# Substitutions in a nanobody designed against thioredoxin-3

Target, thioredoxin-3: MSKVIHVTSNEELDKYLQHQRVVVDFSAEWCGPCRAIAPVFDKLSNEFTTFTFVHVDIDKVNTHPIVKEIRSVPTFYFYVNGAKVSEFSGANEATLRSTLEANI

Starting nanobody, numbered sequentially along the chain: QVQLVESGGGLVQAGGSLRLSCAASGITFSDYSMAWYRQDPGKQRALVARIYTDGSTNYDDSVKGRFTISRDNAKNTVHLQMNSLKPEDTAVYYCNARNANFGEFYWGQGTQVTVSS

Predicted starting complex, target first:
């Protein structure tokens, strides 16, 4: 059962970024690699239960200052105690897993 | 560096025509779908027309039959022929490029279109 939260507004994104550990998948419906990594993100959301997993469609939440920084998809941002500690772009399961492991 | 540079905007009377152009550099143009979006004051950008790498197109219903998107892969350009313009077509028009296979996307800086009644 996926624990990924699909936010639809700036306010929702801001709410979840306040959680202790957050990983955000910035994604788009037209993006092939985004579709390819989505099942992996879902699976990891059940494995790394100390993280809040958030999905943002950059075309639907397109006025948020953080979304405006995104230059390719998928892009993953990692937050600990409200501060971004890591980021990477591309549909790379190994990098996603190792970055989660590094920030437990 | 990737650049998308729009041109061809301006002031035109209702019923008139404009042709928007977008010149792309820094990408393998034939690998990108190209689009025109519009932004009304205080609103989000909305798709107007898209032309895919295979030449197929998609239009917003409000512009079907009036606007035509086209691309010239040899010149790395996309165009929007805007006919039968209405005051409602007044907006900033942005060029967009996206590569669905790699999740890459780019925006131009926009060109103003103003249609007077």

All structures and binding changes described here were computed, not measured.

## Ala100→Asp

Ala100, in the binder's CDR3 loop, lay against target Trp30 and shared a backbone hydrogen bond with target Gly32. With aspartate there, the mutant was predicted to bind more strongly than the starting design. It became the reference, the best design so far and the basis for further substitutions. Asp100 made the same contacts as alanine, so they did not explain the gain.

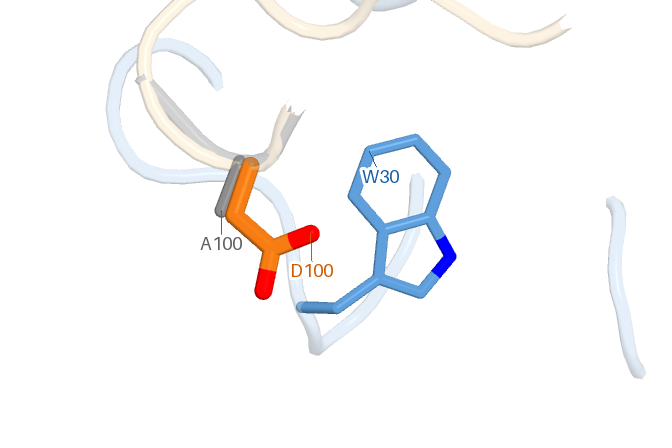
Ala100→Asp beside target Trp30, with the old side chain in gray, the new one in orange and target residues in blue. Here and below, any dashes link polar atoms that lie close in one sampled model; the text goes by what most predictions agree on, which may be fewer bonds.

## Arg98→Asn and Phe105→Ile

Asparagine replaced CDR3 Arg98, which rested on target Trp30, and isoleucine replaced CDR3 Phe105, which sat among target Trp30, Ile58, Ile70, Arg71 and Ser72. The mutant showed far poorer predicted binding and was discarded. It could not be placed reliably on the target, and the loss could not be assigned to either substitution.

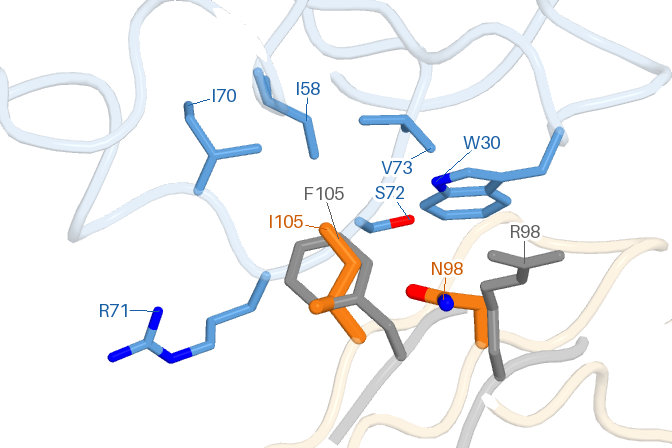
Arg98→Asn and Phe105→Ile, with target Trp30, Ile58 and Ile70 to Val73.

## Arg98→Ser

Serine alone replaced the long Arg98 side chain beside target Trp30. The binder bearing Ser98 was predicted to underperform the reference by a wide margin. Serine still touched Trp30, and binder framework residues Gln44 and Arg45 gained hydrogen bonds around target Asn62. Arginine's length or charge may therefore have mattered more than contact alone.

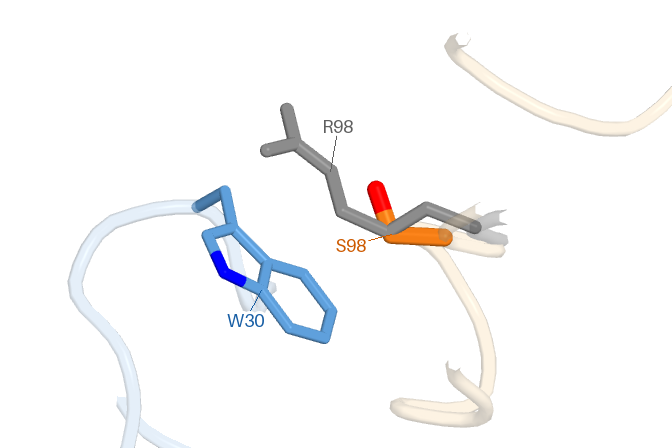
Arg98→Ser beside target Trp30.

## Arg98→Ile and Gly103→Lys

Arg98, next to target Trp30, became isoleucine, while CDR3 Gly103, whose backbone bonded to that of target Val73, became lysine. This binder was computed to bind far more weakly than the reference. No dependable model of the complex emerged. Moving the positive charge along the loop apparently did not replace arginine, although either substitution could have been responsible.

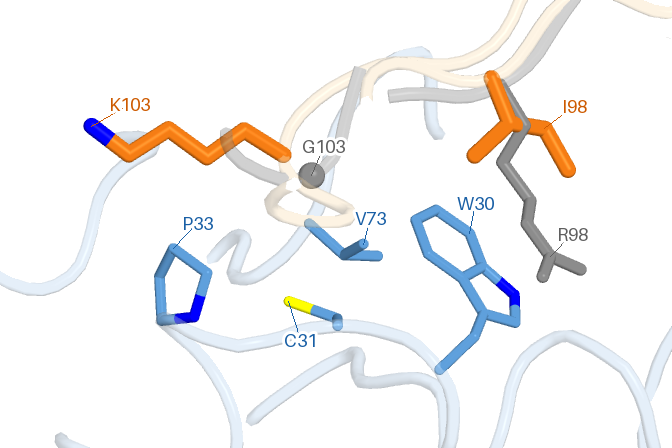
Arg98→Ile and Gly103→Lys laid onto the earlier design's pose, with target Trp30, Cys31, Pro33 and Val73.

## Phe105→Glu

Glutamate replaced the Phe105 ring between target Trp30, Ile58 and the loop from Ile70 to Ser72. The mutant showed much poorer predicted binding than the reference, and its position on the target was uncertain. A carboxylate is costly to remove from water and probably suited this largely nonpolar pocket badly.

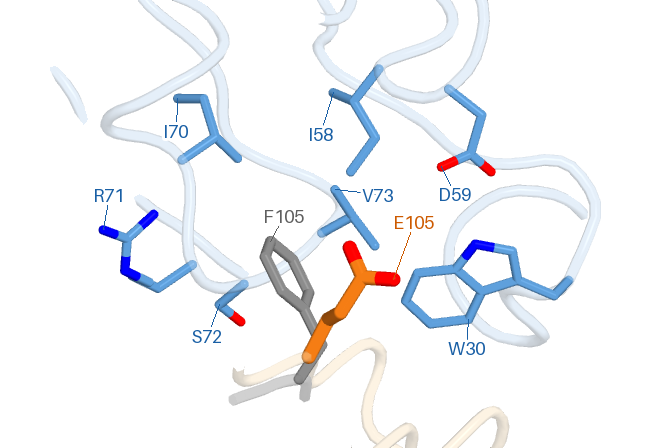
Phe105→Glu, with target Trp30, Ile58, Asp59 and Ile70 to Val73.

## Arg98→Tyr

Tyrosine took the place of Arg98 against target Trp30. The resulting binder fell far short of the reference in the predictions. Tyr98 reached target Trp30, Cys31 and Val73 and hydrogen-bonded to the Val73 backbone, but the nanobody shifted. Binder Tyr37 now bonded to target Trp30 and Asp59, while Asp100 lost its hold on target Trp30 and Gly32. The added contacts apparently did not compensate for losing arginine.

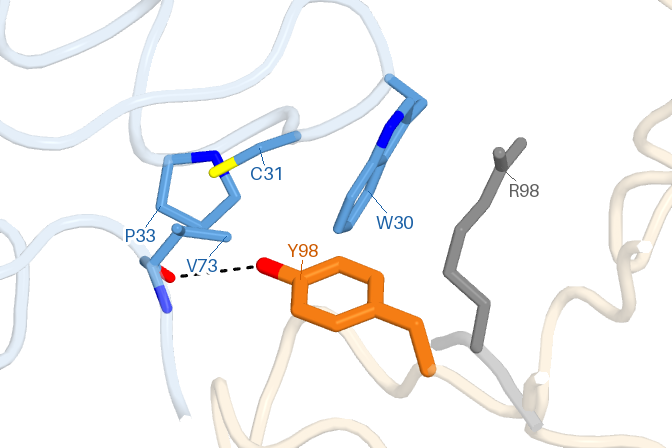
Arg98→Tyr, with target Trp30, Cys31, Pro33 and Val73.

## Arg98→Phe and Phe105→Ser

Phenylalanine replaced Arg98 on target Trp30, and serine replaced Phe105 in the pocket lined by target Ile58 and Ile70. This binder was expected to bind much more weakly than the reference and had no trustworthy pose. A ring at position 98 seemingly could not stand in for one at 105, though the two effects were not separated.

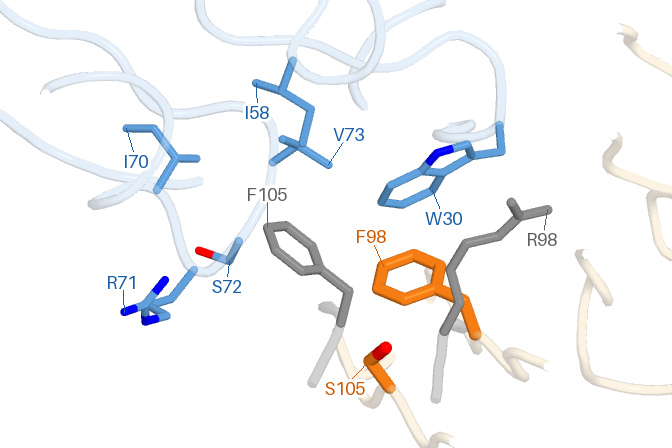
Arg98→Phe and Phe105→Ser, with target Trp30, Ile58 and Ile70 to Val73.

## Asp100→Asn

Asp100, which touched target Trp30 and bonded through its backbone to target Gly32, was changed to its neutral amide. The mutant showed far poorer computed binding than the reference, although Asn100 kept both interactions. Because the two side chains are so similar in shape, the negative charge probably mattered, but the contacts revealed no charged partner for it.

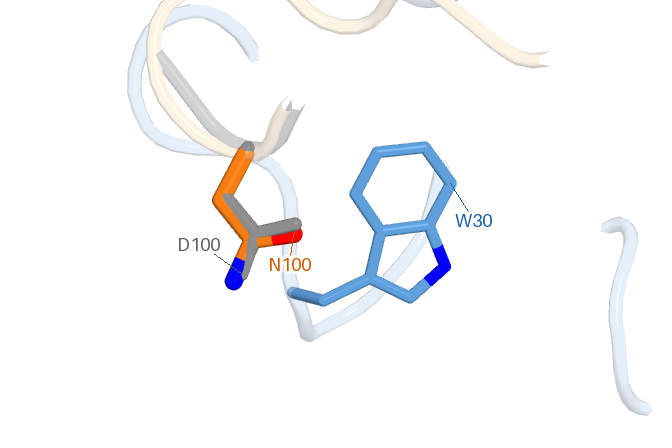
Asp100→Asn beside target Trp30.

## Asn101→Trp

CDR3 Asn101, which only grazed target Pro33, was enlarged to tryptophan. The binder bearing Trp101 was predicted to underperform the reference. The indole likewise only brushed Pro33, so it may have added nonpolar bulk without finding a surface to cover.

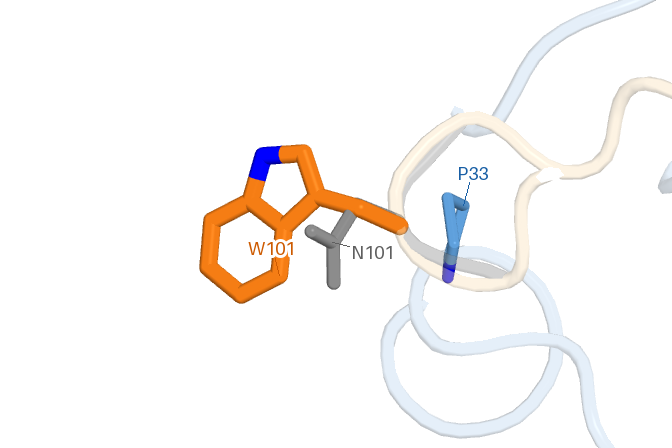
Asn101→Trp near target Pro33.

## Phe105→Leu

Leucine replaced Phe105 among target Trp30, Ile58, Ile70, Arg71 and Ser72. On evaluation, this binder was predicted to bind far more weakly than the reference. Leu105 gained a backbone hydrogen bond with Arg71 but no longer reached Ile70 or Ser72. Hydrophobicity alone seemed insufficient, probably because leucine filled less of the pocket than the flat ring.

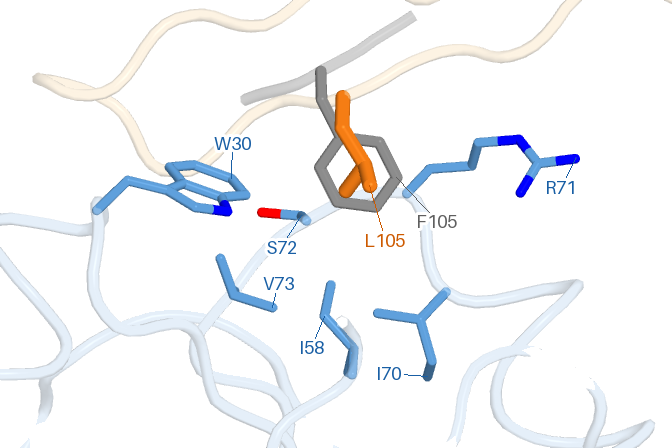
Phe105→Leu, with target Trp30, Ile58 and Ile70 to Val73.

## Phe102→Tyr and Gly103→Ala

CDR3 Phe102, in marginal contact with target Pro33 and Val73, became tyrosine, and Gly103, bonded to the Val73 backbone, became alanine. The mutant showed poorer modelled binding than the reference. Ala103 kept the bond and met target Trp30 and Val73, whereas Tyr102 found no lasting partner. Binder Asp100 lost its contacts and binder Gln44 changed partners, leaving the cause unresolved.

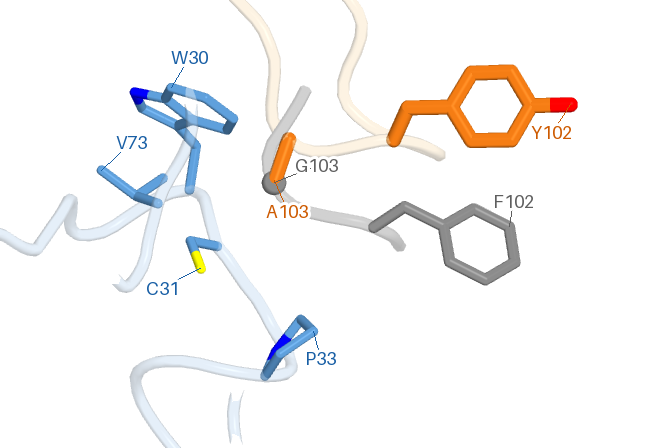
Phe102→Tyr and Gly103→Ala, with target Trp30, Cys31, Pro33 and Val73.

## Asp100→Tyr and Phe102→Val

Tyrosine replaced Asp100 beside target Trp30 and Gly32, and valine replaced Phe102 at the fringe of target Pro33 and Val73. The binder bearing both performed far below the reference in the calculation. Tyr100 preserved aspartate's contacts, Val102 remained peripheral, and binder Arg98 gained a salt bridge to target Asp59. Loss of the negative charge was a plausible cause, but valine may have contributed.

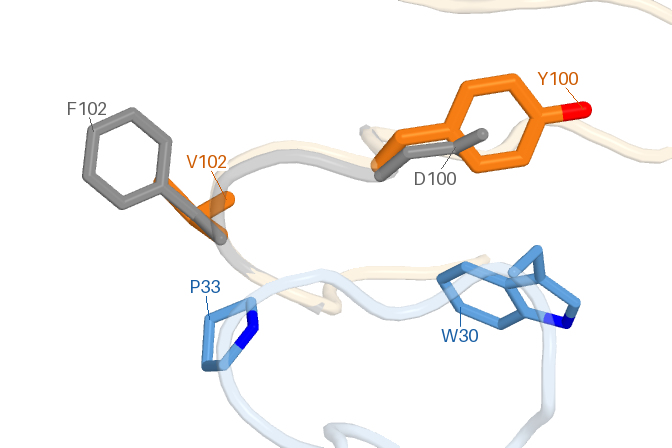
Asp100→Tyr and Phe102→Val, with target Trp30 and Pro33.

## Phe105→Asn

Phe105, spanning target Trp30, Ile58 and Ile70 to Ser72, was changed to asparagine. This binder was computed to bind much more weakly than the reference. Asn105 formed a backbone hydrogen bond with target Arg71 but packed only against Trp30. The small polar side chain presumably left most of the pocket empty.

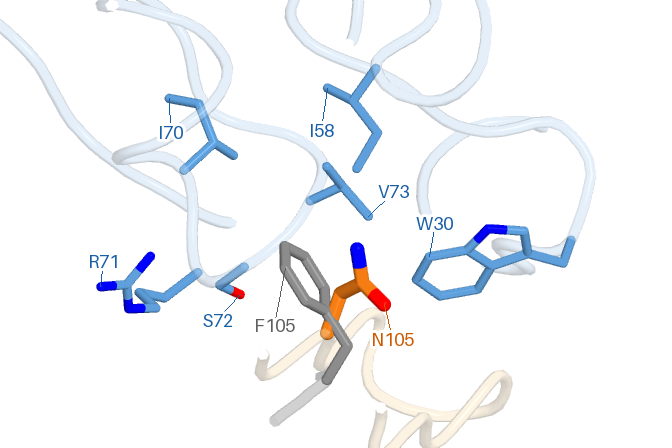
Phe105→Asn, with target Trp30, Ile58 and Ile70 to Val73.

## Gly103→Phe and Glu104→Leu

Gly103, which offered only its backbone bond to target Val73, became phenylalanine, and neighbouring Glu104, which skimmed target Trp30, became leucine. The mutant showed better predicted binding and became the reference.

Phe103 retained the backbone bond and laid its ring against target Trp30, Cys31, Pro33 and Val73, while Leu104 met target Ser72. Binder Asp100 drew away from target Trp30 and Gly32, and binder Gln44 traded its packing against target Asn62 for contacts with Asn10, Lys60 and Val61. Covering more nonpolar surface probably helped, although this comparison could not divide the credit between the substitutions.

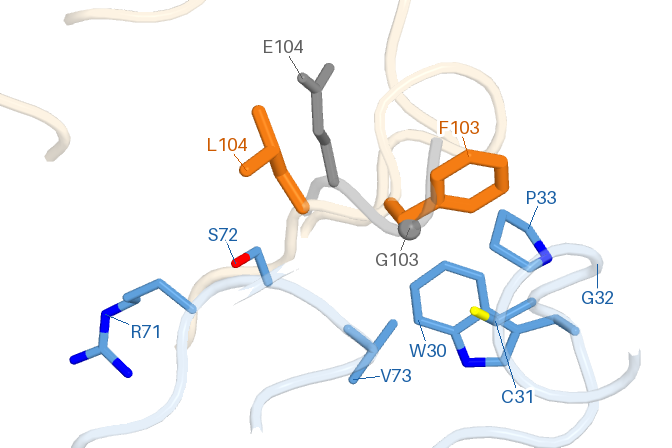
Gly103→Phe and Glu104→Leu, with target Trp30 to Pro33 and Arg71 to Val73.

## Phe102→Leu

Leucine replaced Phe102, which by now had no persistent contact with the target. The binder bearing Leu102 was predicted to outperform the reference and took its place. Leucine made no stable contact either, so the interface offered no explanation, though an effect on the loop's own conformation was possible.

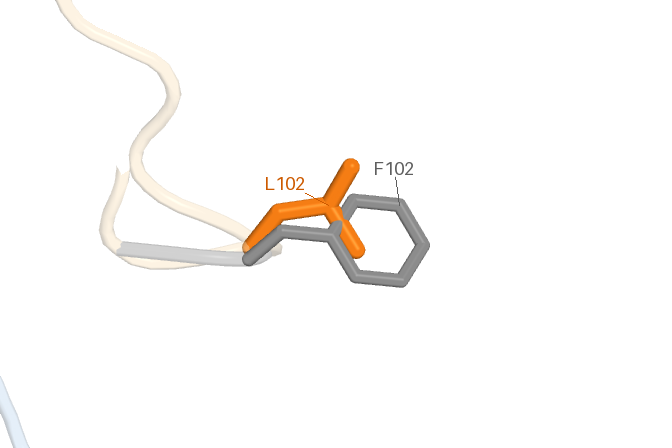
Phe102→Leu, with no target residue close enough to be drawn.

## Phe105→Tyr

Tyrosine added a hydroxyl to Phe105, which filled the pocket by target Trp30, Ile58 and Ile70 and now also bonded to the backbone of target Arg71. This binder was expected to bind more weakly than the reference. Tyr105 kept every contact and added a hydrogen bond to the Ile70 backbone. That bond may not have repaid the cost of burying a polar group.

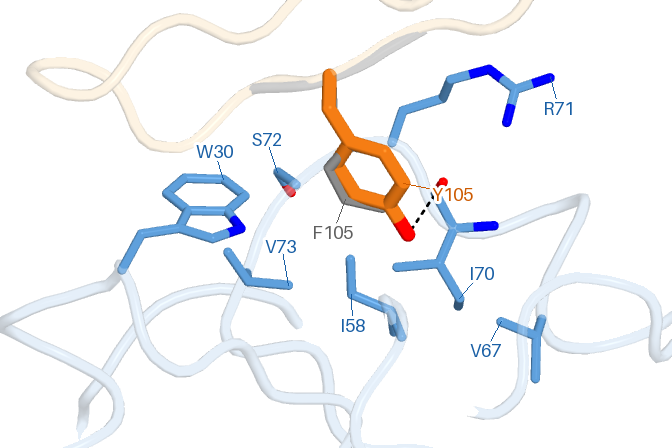
Phe105→Tyr, with target Trp30, Ile58, Val67 and Ile70 to Val73.

## Asp100→Lys

Lysine reversed the charge of Asp100, which was only lightly in touch with target Trp30. The mutant showed far poorer predicted binding than the reference, even though Lys100 rested against Trp30 and binder Phe105 gained contact with target Val73. Together with the asparagine result, this suggested that charge mattered more than packing at position 100.

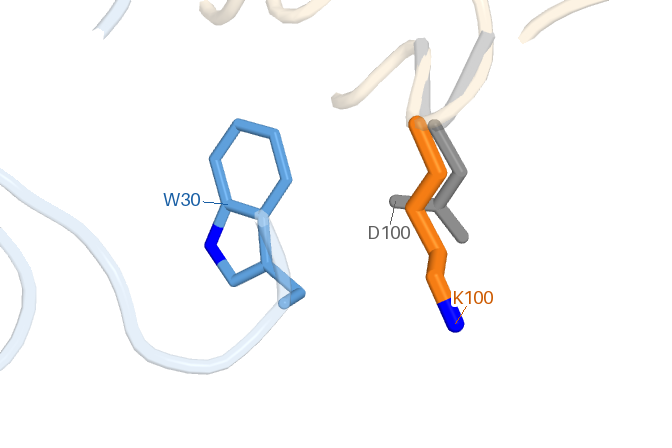
Asp100→Lys beside target Trp30.

## Phe103→Ala and Phe105→Leu

Alanine replaced Phe103, which covered target Trp30, Cys31, Pro33 and Val73, and leucine replaced Phe105 in the adjacent pocket. The binder bearing both underperformed the reference in the predictions. The backbone bonds survived, but Ala103 touched only Val73, and Leu105 lost target Ile70 and Ser72. Reduced packing at either site could have accounted for the decline.

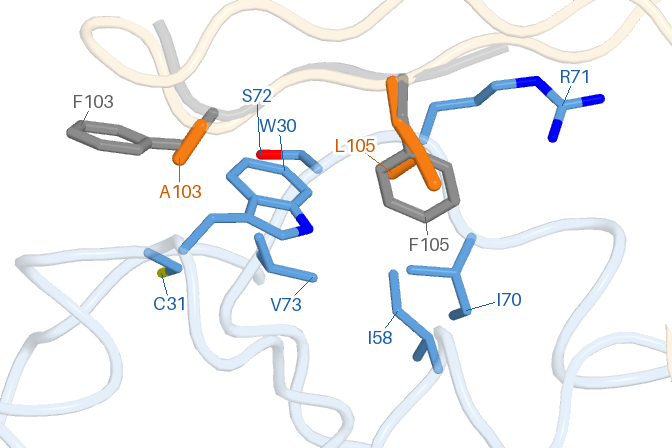
Phe103→Ala and Phe105→Leu, with target Trp30, Cys31, Ile58 and Ile70 to Val73.

## Phe103→Gly

Phe103, lying across target Trp30, Cys31, Pro33 and Val73, was returned to glycine while Leu104 stayed. This binder was predicted to bind more weakly than the reference. Gly103 kept only the backbone bond to Val73, and binder Asp100 and Gln44 resumed their earlier contacts. The reversion isolated a contribution from the Phe103 ring, most likely through nonpolar packing.

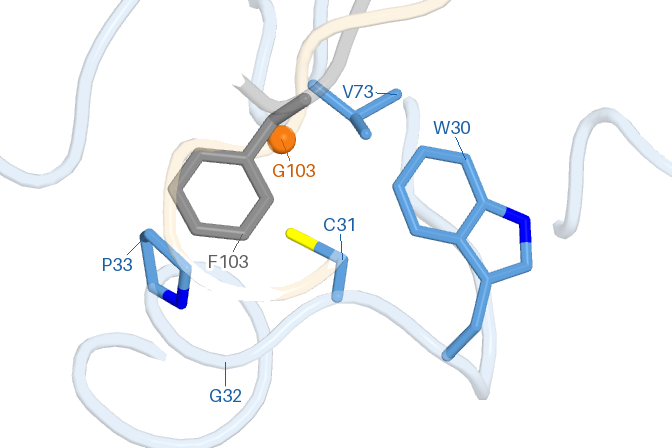
Phe103→Gly, with target Trp30 to Pro33 and Val73.

## The final design and what the target favored

The best design carried Ala100→Asp, Phe102→Leu, Gly103→Phe and Glu104→Leu. It was predicted to bind far better than the starting nanobody, and its interface was modelled with confidence.

Final sequence: QVQLVESGGGLVQAGGSLRLSCAASGITFSDYSMAWYRQDPGKQRALVARIYTDGSTNYDDSVKGRFTISRDNAKNTVHLQMNSLKPEDTAVYYCNARNDNLFLFYWGQGTQVTVSS

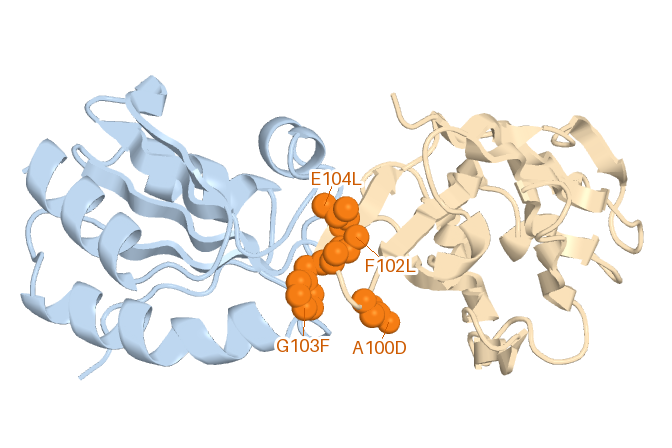
The whole final complex, with the target in pale blue, the binder in pale orange and the side chains that differ from the start as orange spheres.

The predictions favored a CDR3 that set two phenylalanines against target Trp30. Phe103 extended over target Cys31, Pro33 and Val73, Phe105 filled the pocket by target Ile58 and Ile70, and their backbones bonded to target Val73 and Arg71, respectively. Binder Leu104 and Tyr106 lay along the same target loop, while framework Gln44, Arg45 and Trp107 formed a second patch around target Asn62. None of these supporting residues was tested alone.

The predictions also favored arginine at binder position 98, where every mutant with a replacement fared far worse, and aspartate at 100, probably for its charge. Leucine was preferred to phenylalanine at 102 for reasons the contacts did not reveal. They argued against smaller, polar or charged residues at 105, including even tyrosine, and against glycine at 103, tryptophan at 101 and neutral or positive residues at 100. Extra hydrogen bonds did not rescue predicted binding when Arg98 or Phe105 was given up to obtain them.